# Swapping side chains on a minibinder for a response regulator domain

The target is a response regulatory domain-containing protein from Enterobacteriaceae, and the sequence used here may be just one domain of it. The binding site spans a helical face and the loops beside it.

Target sequence: MINVLVVDDDAMVAELNSSFIGQVPGFHCVGTAATPQQAREFLFNSETPIYLVLLDIYMQQENGLDLLPELRQAQSSVEVIIISSAADAENIKTSLHYGVVDYLIKPFQFPRFEEALTGWRQKKSLMDNQHYYQ

The starting design, a helical minibinder of 80 residues: SHAERFEEYATMLESLLDLLERNPEASLEDLARRAFARLEELYEPVRDDPEMAALFEEVRRTYDFVMAAADAALRERARQ

Computed backbone of the complex, before any changes:
């Protein structure tokens, strides 16, 4: 099972995204975080492995993009899919710089959501196959 | 904006209703009921906008149909 963390300050949206994750074979939501600080607790202070984060970048007075450099500084292999209400060139540039898996513009339909998750699965499969050839 | 927020929720609920129709489960039905109640709240500030009213009516019709179908499917499972 691929463990996914949902980061979104809207509780209903987080629950909807958790349900959508459960509908993609091989994925499940292991938690939701309403703030970047709660996300840090899951990512850095929990023994539950997290492989993928769905990150809403506009939460109240905080910008969720600050998690990206923190993950890279920690040398974490956790991957990120960004969710945003607007396509902003600076946010897209920052996301590309830190190598996020995908960037979802709200509103989006379930097929686009599933496409973002399956993109992560392909990347992980390639990484696992590299170990067979060492 | 109120309209953008309403549209976001409407899109998510339509996706959930499609999943529920394909896979009737009590947990999805409960979530759809709660999500529709939230959509009604988000609709109030935009109900005088004809485009938003048309979207709400579309979602409401889908909700009514899918919920009735899901209830019937779940009752049938309970009898078996």
């Amino acid at each position: 099972m691929i463990n996914v963390l949902v980061v979104d300050d809207d509780a209903m949206v987080a629950e909807l995204n958790s349900s959508f994750i459960g509908q993609v074979p091989g994925f499940h939501c292991v938690g939701t975080a309403a703030t970047p600080q709660q996300a840090r607790e899951f990512l850095f202070n929990s023994e539950t492995p997290i492989y993928l984060v769905l990150l809403d970048i506009y939460m109240q007075q905080e910008n969720g993009l600050d998690l990206l450099p923190e993950l890279r500084q920690a040398q974490s292999s956790v991957e990120v899919i960004i969710i945003s209400s607007a396509a902003d060139a600076e946010n897209i540039k920052t996301s590309l710089h830190y190598g996020v898996v995908d960037y979802l513009i709200k509103p989006f339909q379930f097929p686009r959501f599933e496409e973002a998750l399956t993109g992560w699965r392909q990347k992980k499969s390639l990484m696992d196959n590299q170990h067979y050839y060492q | 904006s109120h309209a953008e927020r309403f549209e976001e929720y409407a899109t998510m609920l339509e996706s959930l209703l499609d999943l529920l129709e394909r896979n009737p489960e009590a947990s999805l039905e409960d979530l759809a009921r709660r999500a529709f109640a939230r959509l009604e709240e988000l609709y109030e500030p935009v109900r005088d906008d004809p485009e938003m009213a048309a979207l709400f009516e579309e979602v409401r019709r889908t909700y009514d149909f899918v919920m009735a179908a899901a209830d019937a499917a779940l009752r049938e499972r309970a009898r078996q």

On the target, the site includes a helical stretch from Met12 to Gln23, the nearby loop residue Asp10, and a loop from Lys106 to Gln109 that leads into Phe110. The binder meets it with its first two helices.

All structures and effects on binding described here are computed, based on a prediction model's assessment of the interface, and none is measured. Each round makes two swaps in the current lead, the best design so far, and they carry forward only if the variant scores above it.

## Round 1: R34V and A35L

Swapping in R34V and A35L on helix 2 is predicted to weaken binding sharply. In the current lead, Arg34 forms a salt bridge with target Glu15, while Ala35 just grazes target Met12 and Leu16. Valine cannot keep that charge pair, and leucine may crowd its neighbors, but the variant has no reliable docked structure in which to check either idea.

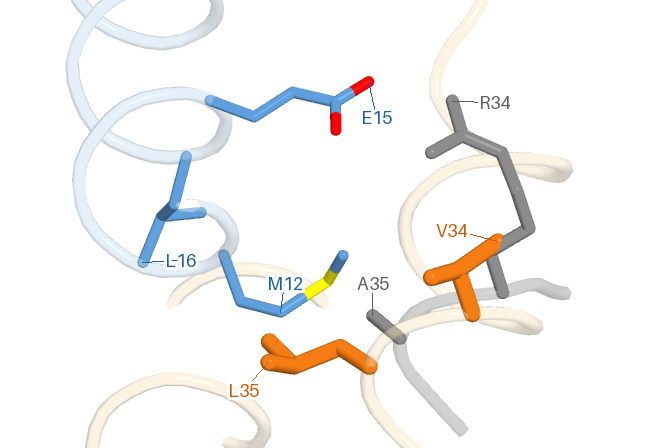
R34V and A35L beside target Met12, Glu15 and Leu16, with old side chains in gray, new ones in orange and target residues in blue. The close-ups each come from a single predicted structure, whose polar contacts are dashed; some don't hold up in repeat predictions, and the text doesn't count them.

## Round 2: E8F and L28F

With E8F on helix 1 and L28F on helix 2, the design scores far below the current lead. Binder Glu8 normally lies against target Lys106 and pairs with its charge, whereas Leu28 only brushes target Ser19 and Gln23. The binder can no longer be placed with confidence, perhaps because the charge pair is gone or because the rings are too bulky.

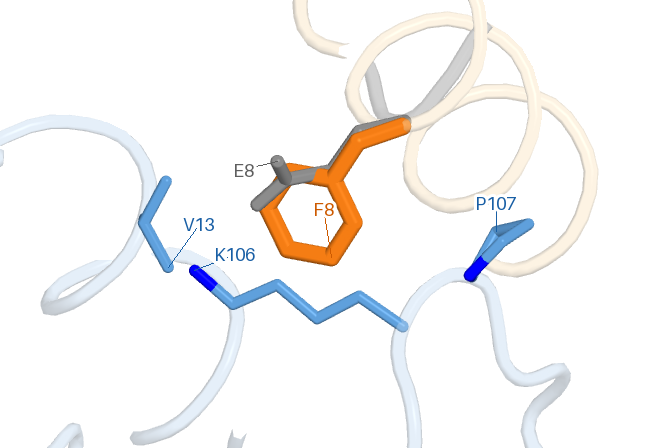
E8F with target Val13, Lys106 and Pro107.

## Round 3: M12L and R34F

The variant carrying M12L and R34F is predicted to bind much more weakly, and its position on the target is uncertain. The binder's Met12 had rested on a hydrophobic patch of target Val13, Leu16 and Phe20, which a branched leucine may fit less well than flexible methionine. R34F also removes the charge that pairs with target Glu15, so either swap could be responsible.

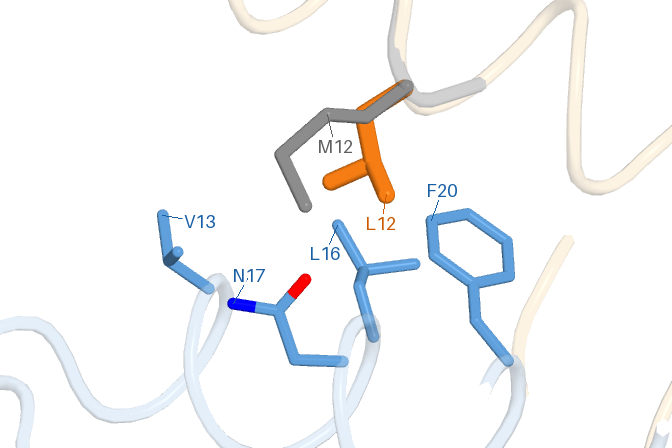
M12L laid onto the earlier design's pose, with target Val13, Leu16, Asn17 and Phe20.

## Round 4: L16A and L19F

L16A and L19F, both on helix 1, score far below the current lead. Binder Leu16 ordinarily touches target Leu16 and Phe20, and binder Leu19 sits against target Phe20, Gln23 and Phe110. Shrinking one leucine and enlarging the other could leave a gap next to a bulge, though no dependable complex emerges to confirm it.

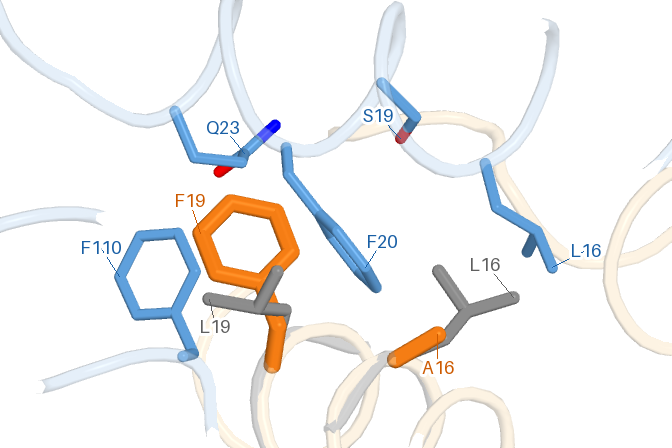
L16A and L19F overlaid on the earlier design's pose, with target Leu16, Ser19, Phe20, Gln23 and Phe110.

## Round 5: L16I and L19I

At the same positions, L16I and L19I are predicted to weaken binding. Ile19 keeps the leucine's partners, but Ile16 loses target Leu16 and holds only Phe20. Isoleucine branches closer to the backbone, which may limit its reach across this patch.

Elsewhere, binder Tyr9 loses touch with target Val13. New contacts, including a salt bridge from binder Arg22 to target Glu114, do not make up the difference, and the starting design remains the current lead.

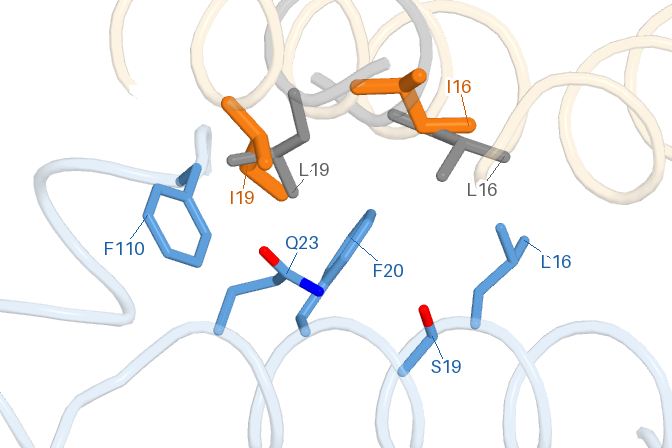
L16I and L19I facing target Leu16, Ser19, Phe20, Gln23 and Phe110.

## Round 6: Y9L and T11V

Together, Y9L and T11V on helix 1 are predicted to strengthen binding, and both enter the current lead. Tyr9 had hydrogen-bonded to target Asp10 and leaned on target Met12 and Val13, while the smaller Leu9 only skims target Met12 and Leu16. Val11 keeps threonine's contacts with target Pro107 and Gln109, and its methyl in place of a hydroxyl may suit the nonpolar proline ring.

Binder Arg5 also trades its salt bridge with target Asp10 for ones with Asp8, Asp9 and Asp56. The gain cannot be assigned to either swap alone.

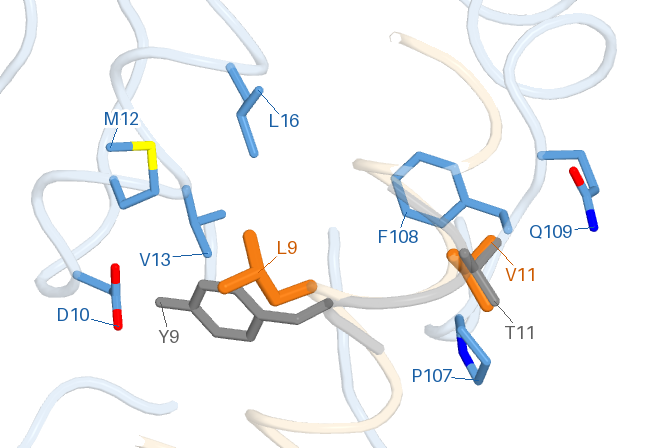
Y9L and T11V with target Asp10, Met12, Val13, Leu16 and Pro107 through Gln109.

## Round 7: E8D and S15A

Adding E8D and S15A gives a design predicted to bind far more weakly. The shorter aspartate still pairs with target Lys106, but the binder shifts and its Arg5 loses target Asp56. Ala15 touches target Phe20, yet lacks the hydroxyl through which Ser15 hydrogen-bonded to the backbone of target Phe110. Both the reduced reach and the missing bond are plausible costs.

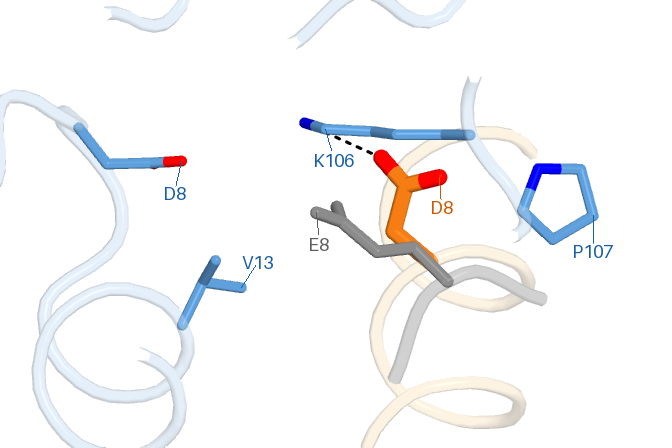
E8D near target Asp8, Val13, Lys106 and Pro107.

## Round 8: R34H and R38W

The helix 2 swaps R34H and R38W score below the current lead. His34 gives up the salt bridge to target Glu15 and hardly reaches target Met12. Trp38 preserves arginine's contact with that methionine but not its salt bridge to target Asp10. Binder Arg5 also lets go of target Asp8, Asp9 and Asp56, so reduced charge pairing along this acidic surface may explain the drop.

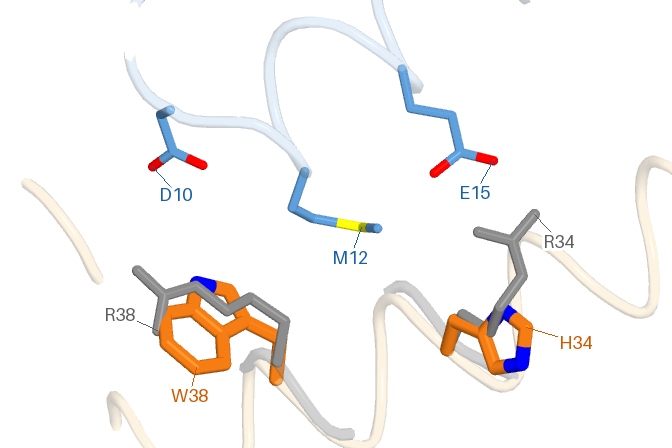
R34H and R38W alongside target Asp10, Met12 and Glu15.

## Round 9: E14L and R38K

With E14L and R38K, the design is predicted to bind more tightly and becomes the current lead. Position 14 on helix 1 has no lasting contact with the target before or after, and Lys38 drops the arginine's contacts with target Asp10 and Met12.

Binder Leu19 gains contact with target Phe110, while Arg5 loses its bridges to target Asp8, Asp9 and Asp56. Both changes also appear in round 8, so the contacts do not explain this improvement.

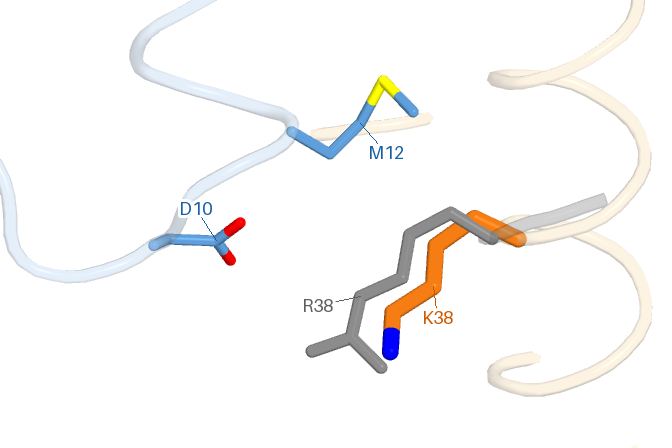
R38K with target Asp10 and Met12.

## Round 10: E8M and V11L

A large loss of binding is predicted for E8M with V11L. Met8 covers target Val13 and Lys106 as glutamate does, but has no charge to offer the lysine. Leu11 touches only target Pro107, where valine also meets Phe108 and Gln109. This suggests that the loop prefers a charged partner and a compact neighbor to extra hydrophobic bulk.

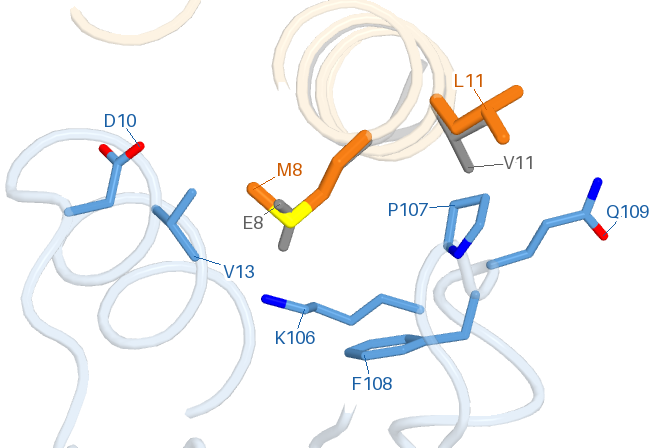
E8M and V11L with target Asp10, Val13 and Lys106 through Gln109.

## Round 11: S15N and M67V

Combining S15N with M67V is predicted to weaken binding. On the target, Asn15 hydrogen-bonds to the backbone of Phe108 instead of Phe110 and picks up Gln109, which binder Val11 loses. Position 67 on helix 3 makes no consistent target contact with either side chain, although an effect on the binder's own fold remains possible.

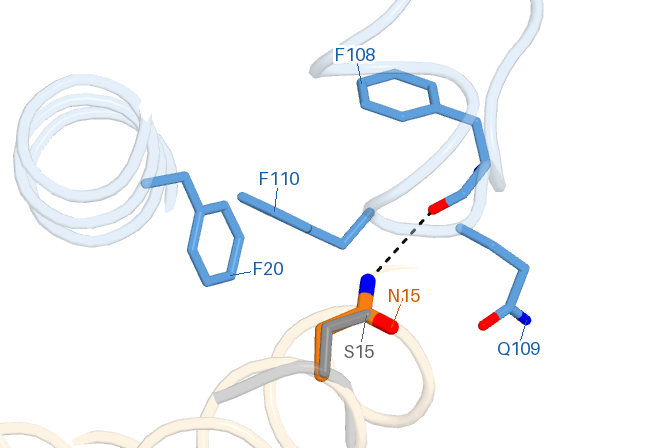
S15N beside target Phe20, Phe108, Gln109 and Phe110.

## Round 12: E7D and E8L

The neighboring swaps E7D and E8L score far below the current lead and leave the binding geometry unresolved. Binder Glu7 had made only glancing contact with target Pro107. The likelier cause is therefore Leu8, which cannot replace glutamate's salt bridge to target Lys106, though the two effects are not separated.

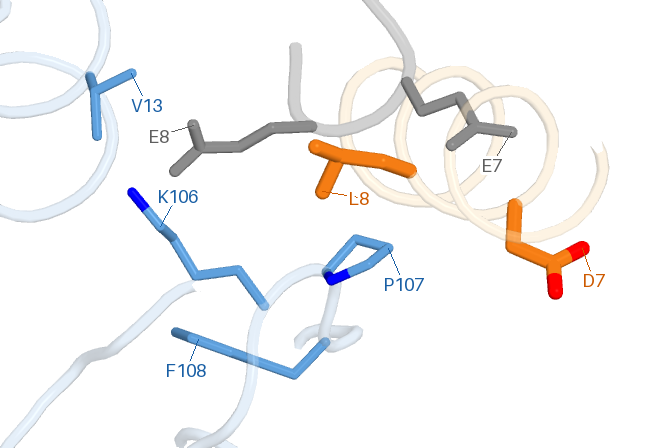
E7D and E8L placed on the earlier design's pose, with target Val13, Lys106, Pro107 and Phe108.

## Round 13: S15N and D18G

Pairing S15N with D18G leaves predicted binding about the same, so the current lead stays. This time Asn15 hydrogen-bonds to the backbones of both target Phe108 and Phe110, while binder Val11 again loses target Gln109. Neither Asp18 nor Gly18 on the binder steadily engages the target. Asparagine thus seems tolerable in this combination, without offering an advantage.

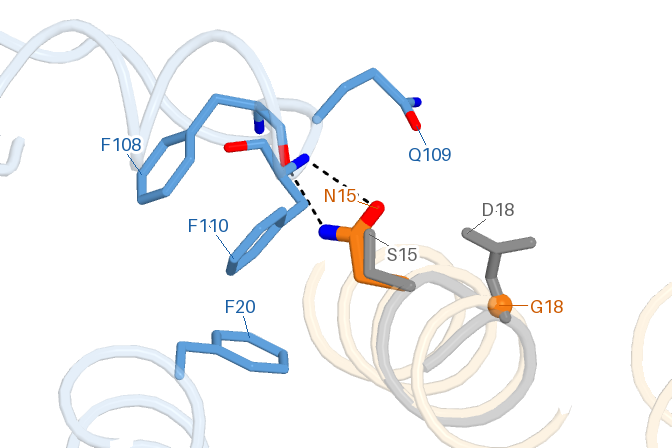
S15N and D18G with target Phe20, Phe108, Gln109 and Phe110.

## Round 14: L9Y and V11A

The design with L9Y and V11A is predicted to bind much more weakly. Tyr9 recovers its hydrogen bond to target Asp10 and its contacts with target Met12 and Val13, while binder Ala35 loses that methionine. Ala11 scarcely reaches target Pro107, Phe108 and Gln109. Alanine is probably too small for this loop, although the returning tyrosine may share the blame.

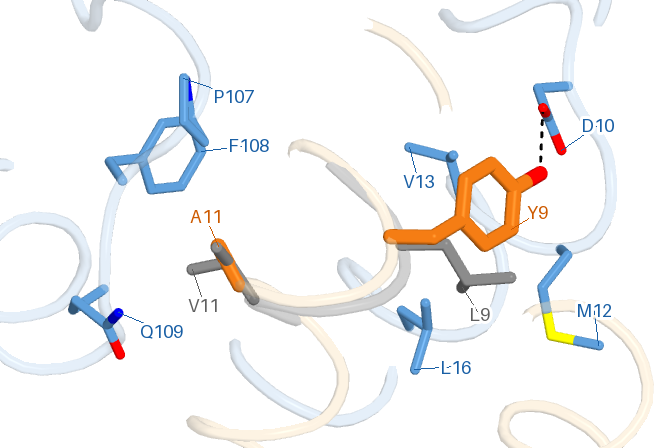
L9Y and V11A with target Asp10, Met12, Val13, Leu16 and Pro107 through Gln109.

## Round 15: L9M and S15N

L9M together with S15N scores below the current lead. Met9 lies more fully against target Met12 and Leu16 than leucine does, and Asn15 bonds to the backbones of target Phe108 and Phe110. However, binder Ala35 loses target Met12 and binder Val11 loses target Gln109. The new side chains may simply be taking over surface that their neighbors already covered.

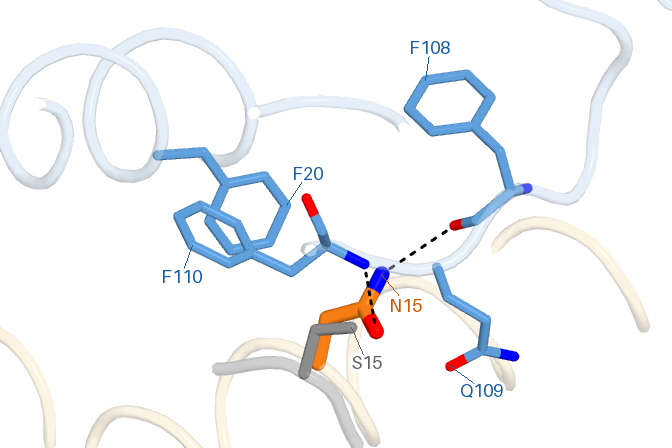
S15N among target Phe20, Phe108, Gln109 and Phe110.

## Round 16: L28Y and L31W

On helix 2, L28Y and L31W are predicted to weaken binding greatly. Leu28 had sat at the fringe near target Ser19 and Gln23, and Leu31 against target Glu15 and Leu16. Large aromatic rings may not fit between these helices, but without a trustworthy model of the complex that remains an inference.

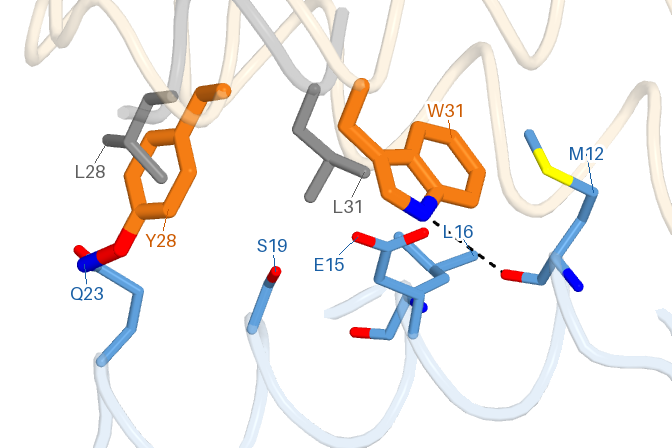
L28Y and L31W with target Met12, Glu15, Leu16, Ser19 and Gln23.

## The final design: Y9L, T11V, E14L and R38K

The best design overall is the one from round 9, which also carries the swaps from round 6. It scores far above the starting design, and its interface is predicted with confidence.

Final sequence: SHAERFEELAVMLLSLLDLLERNPEASLEDLARRAFAKLEELYEPVRDDPEMAALFEEVRRTYDFVMAAADAALRERARQ

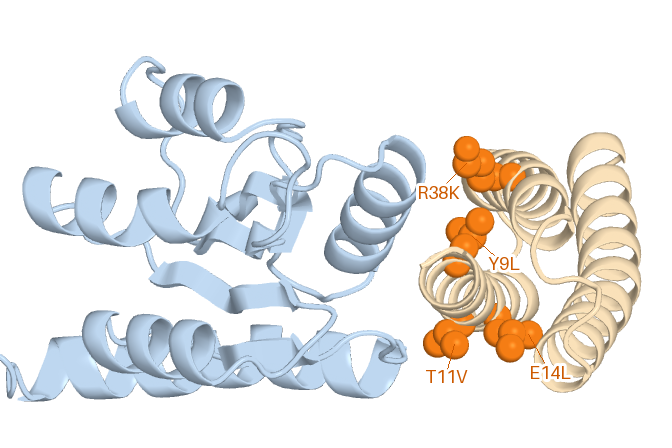
The whole final complex, with the target in pale blue, the binder in pale orange and the side chains that differ from the start as orange spheres.

## What this target wants from a binder

The predictions favor medium-sized hydrophobic side chains on helix 1, where binder Met12, Leu16 and Leu19 together cover target Val13, Leu16, Phe20 and Phe110. From helix 2, Leu31 and Ala35 add packing, and Arg34 supplies a positive charge for target Glu15. Binder Arg5 does the same for target Asp10.

Along the target's Lys106 to Phe110 stretch, the favored binder has glutamate at position 8 to pair with the lysine, a compact valine at 11 against the loop, and serine at 15 to hydrogen-bond to the backbone. The best design also has Leu9, Leu14 and Lys38, though they contact the target little and their separate contributions are unknown.

Because the swaps come in pairs, the warnings about single positions are tentative. Every variant that replaces binder Glu8 scores far below the current lead, and every one that replaces Arg34 falls short too. The predictions also argue against reshaping the central methionine and leucines, putting alanine or leucine at position 11, and introducing aromatic rings along the contact face of helix 2.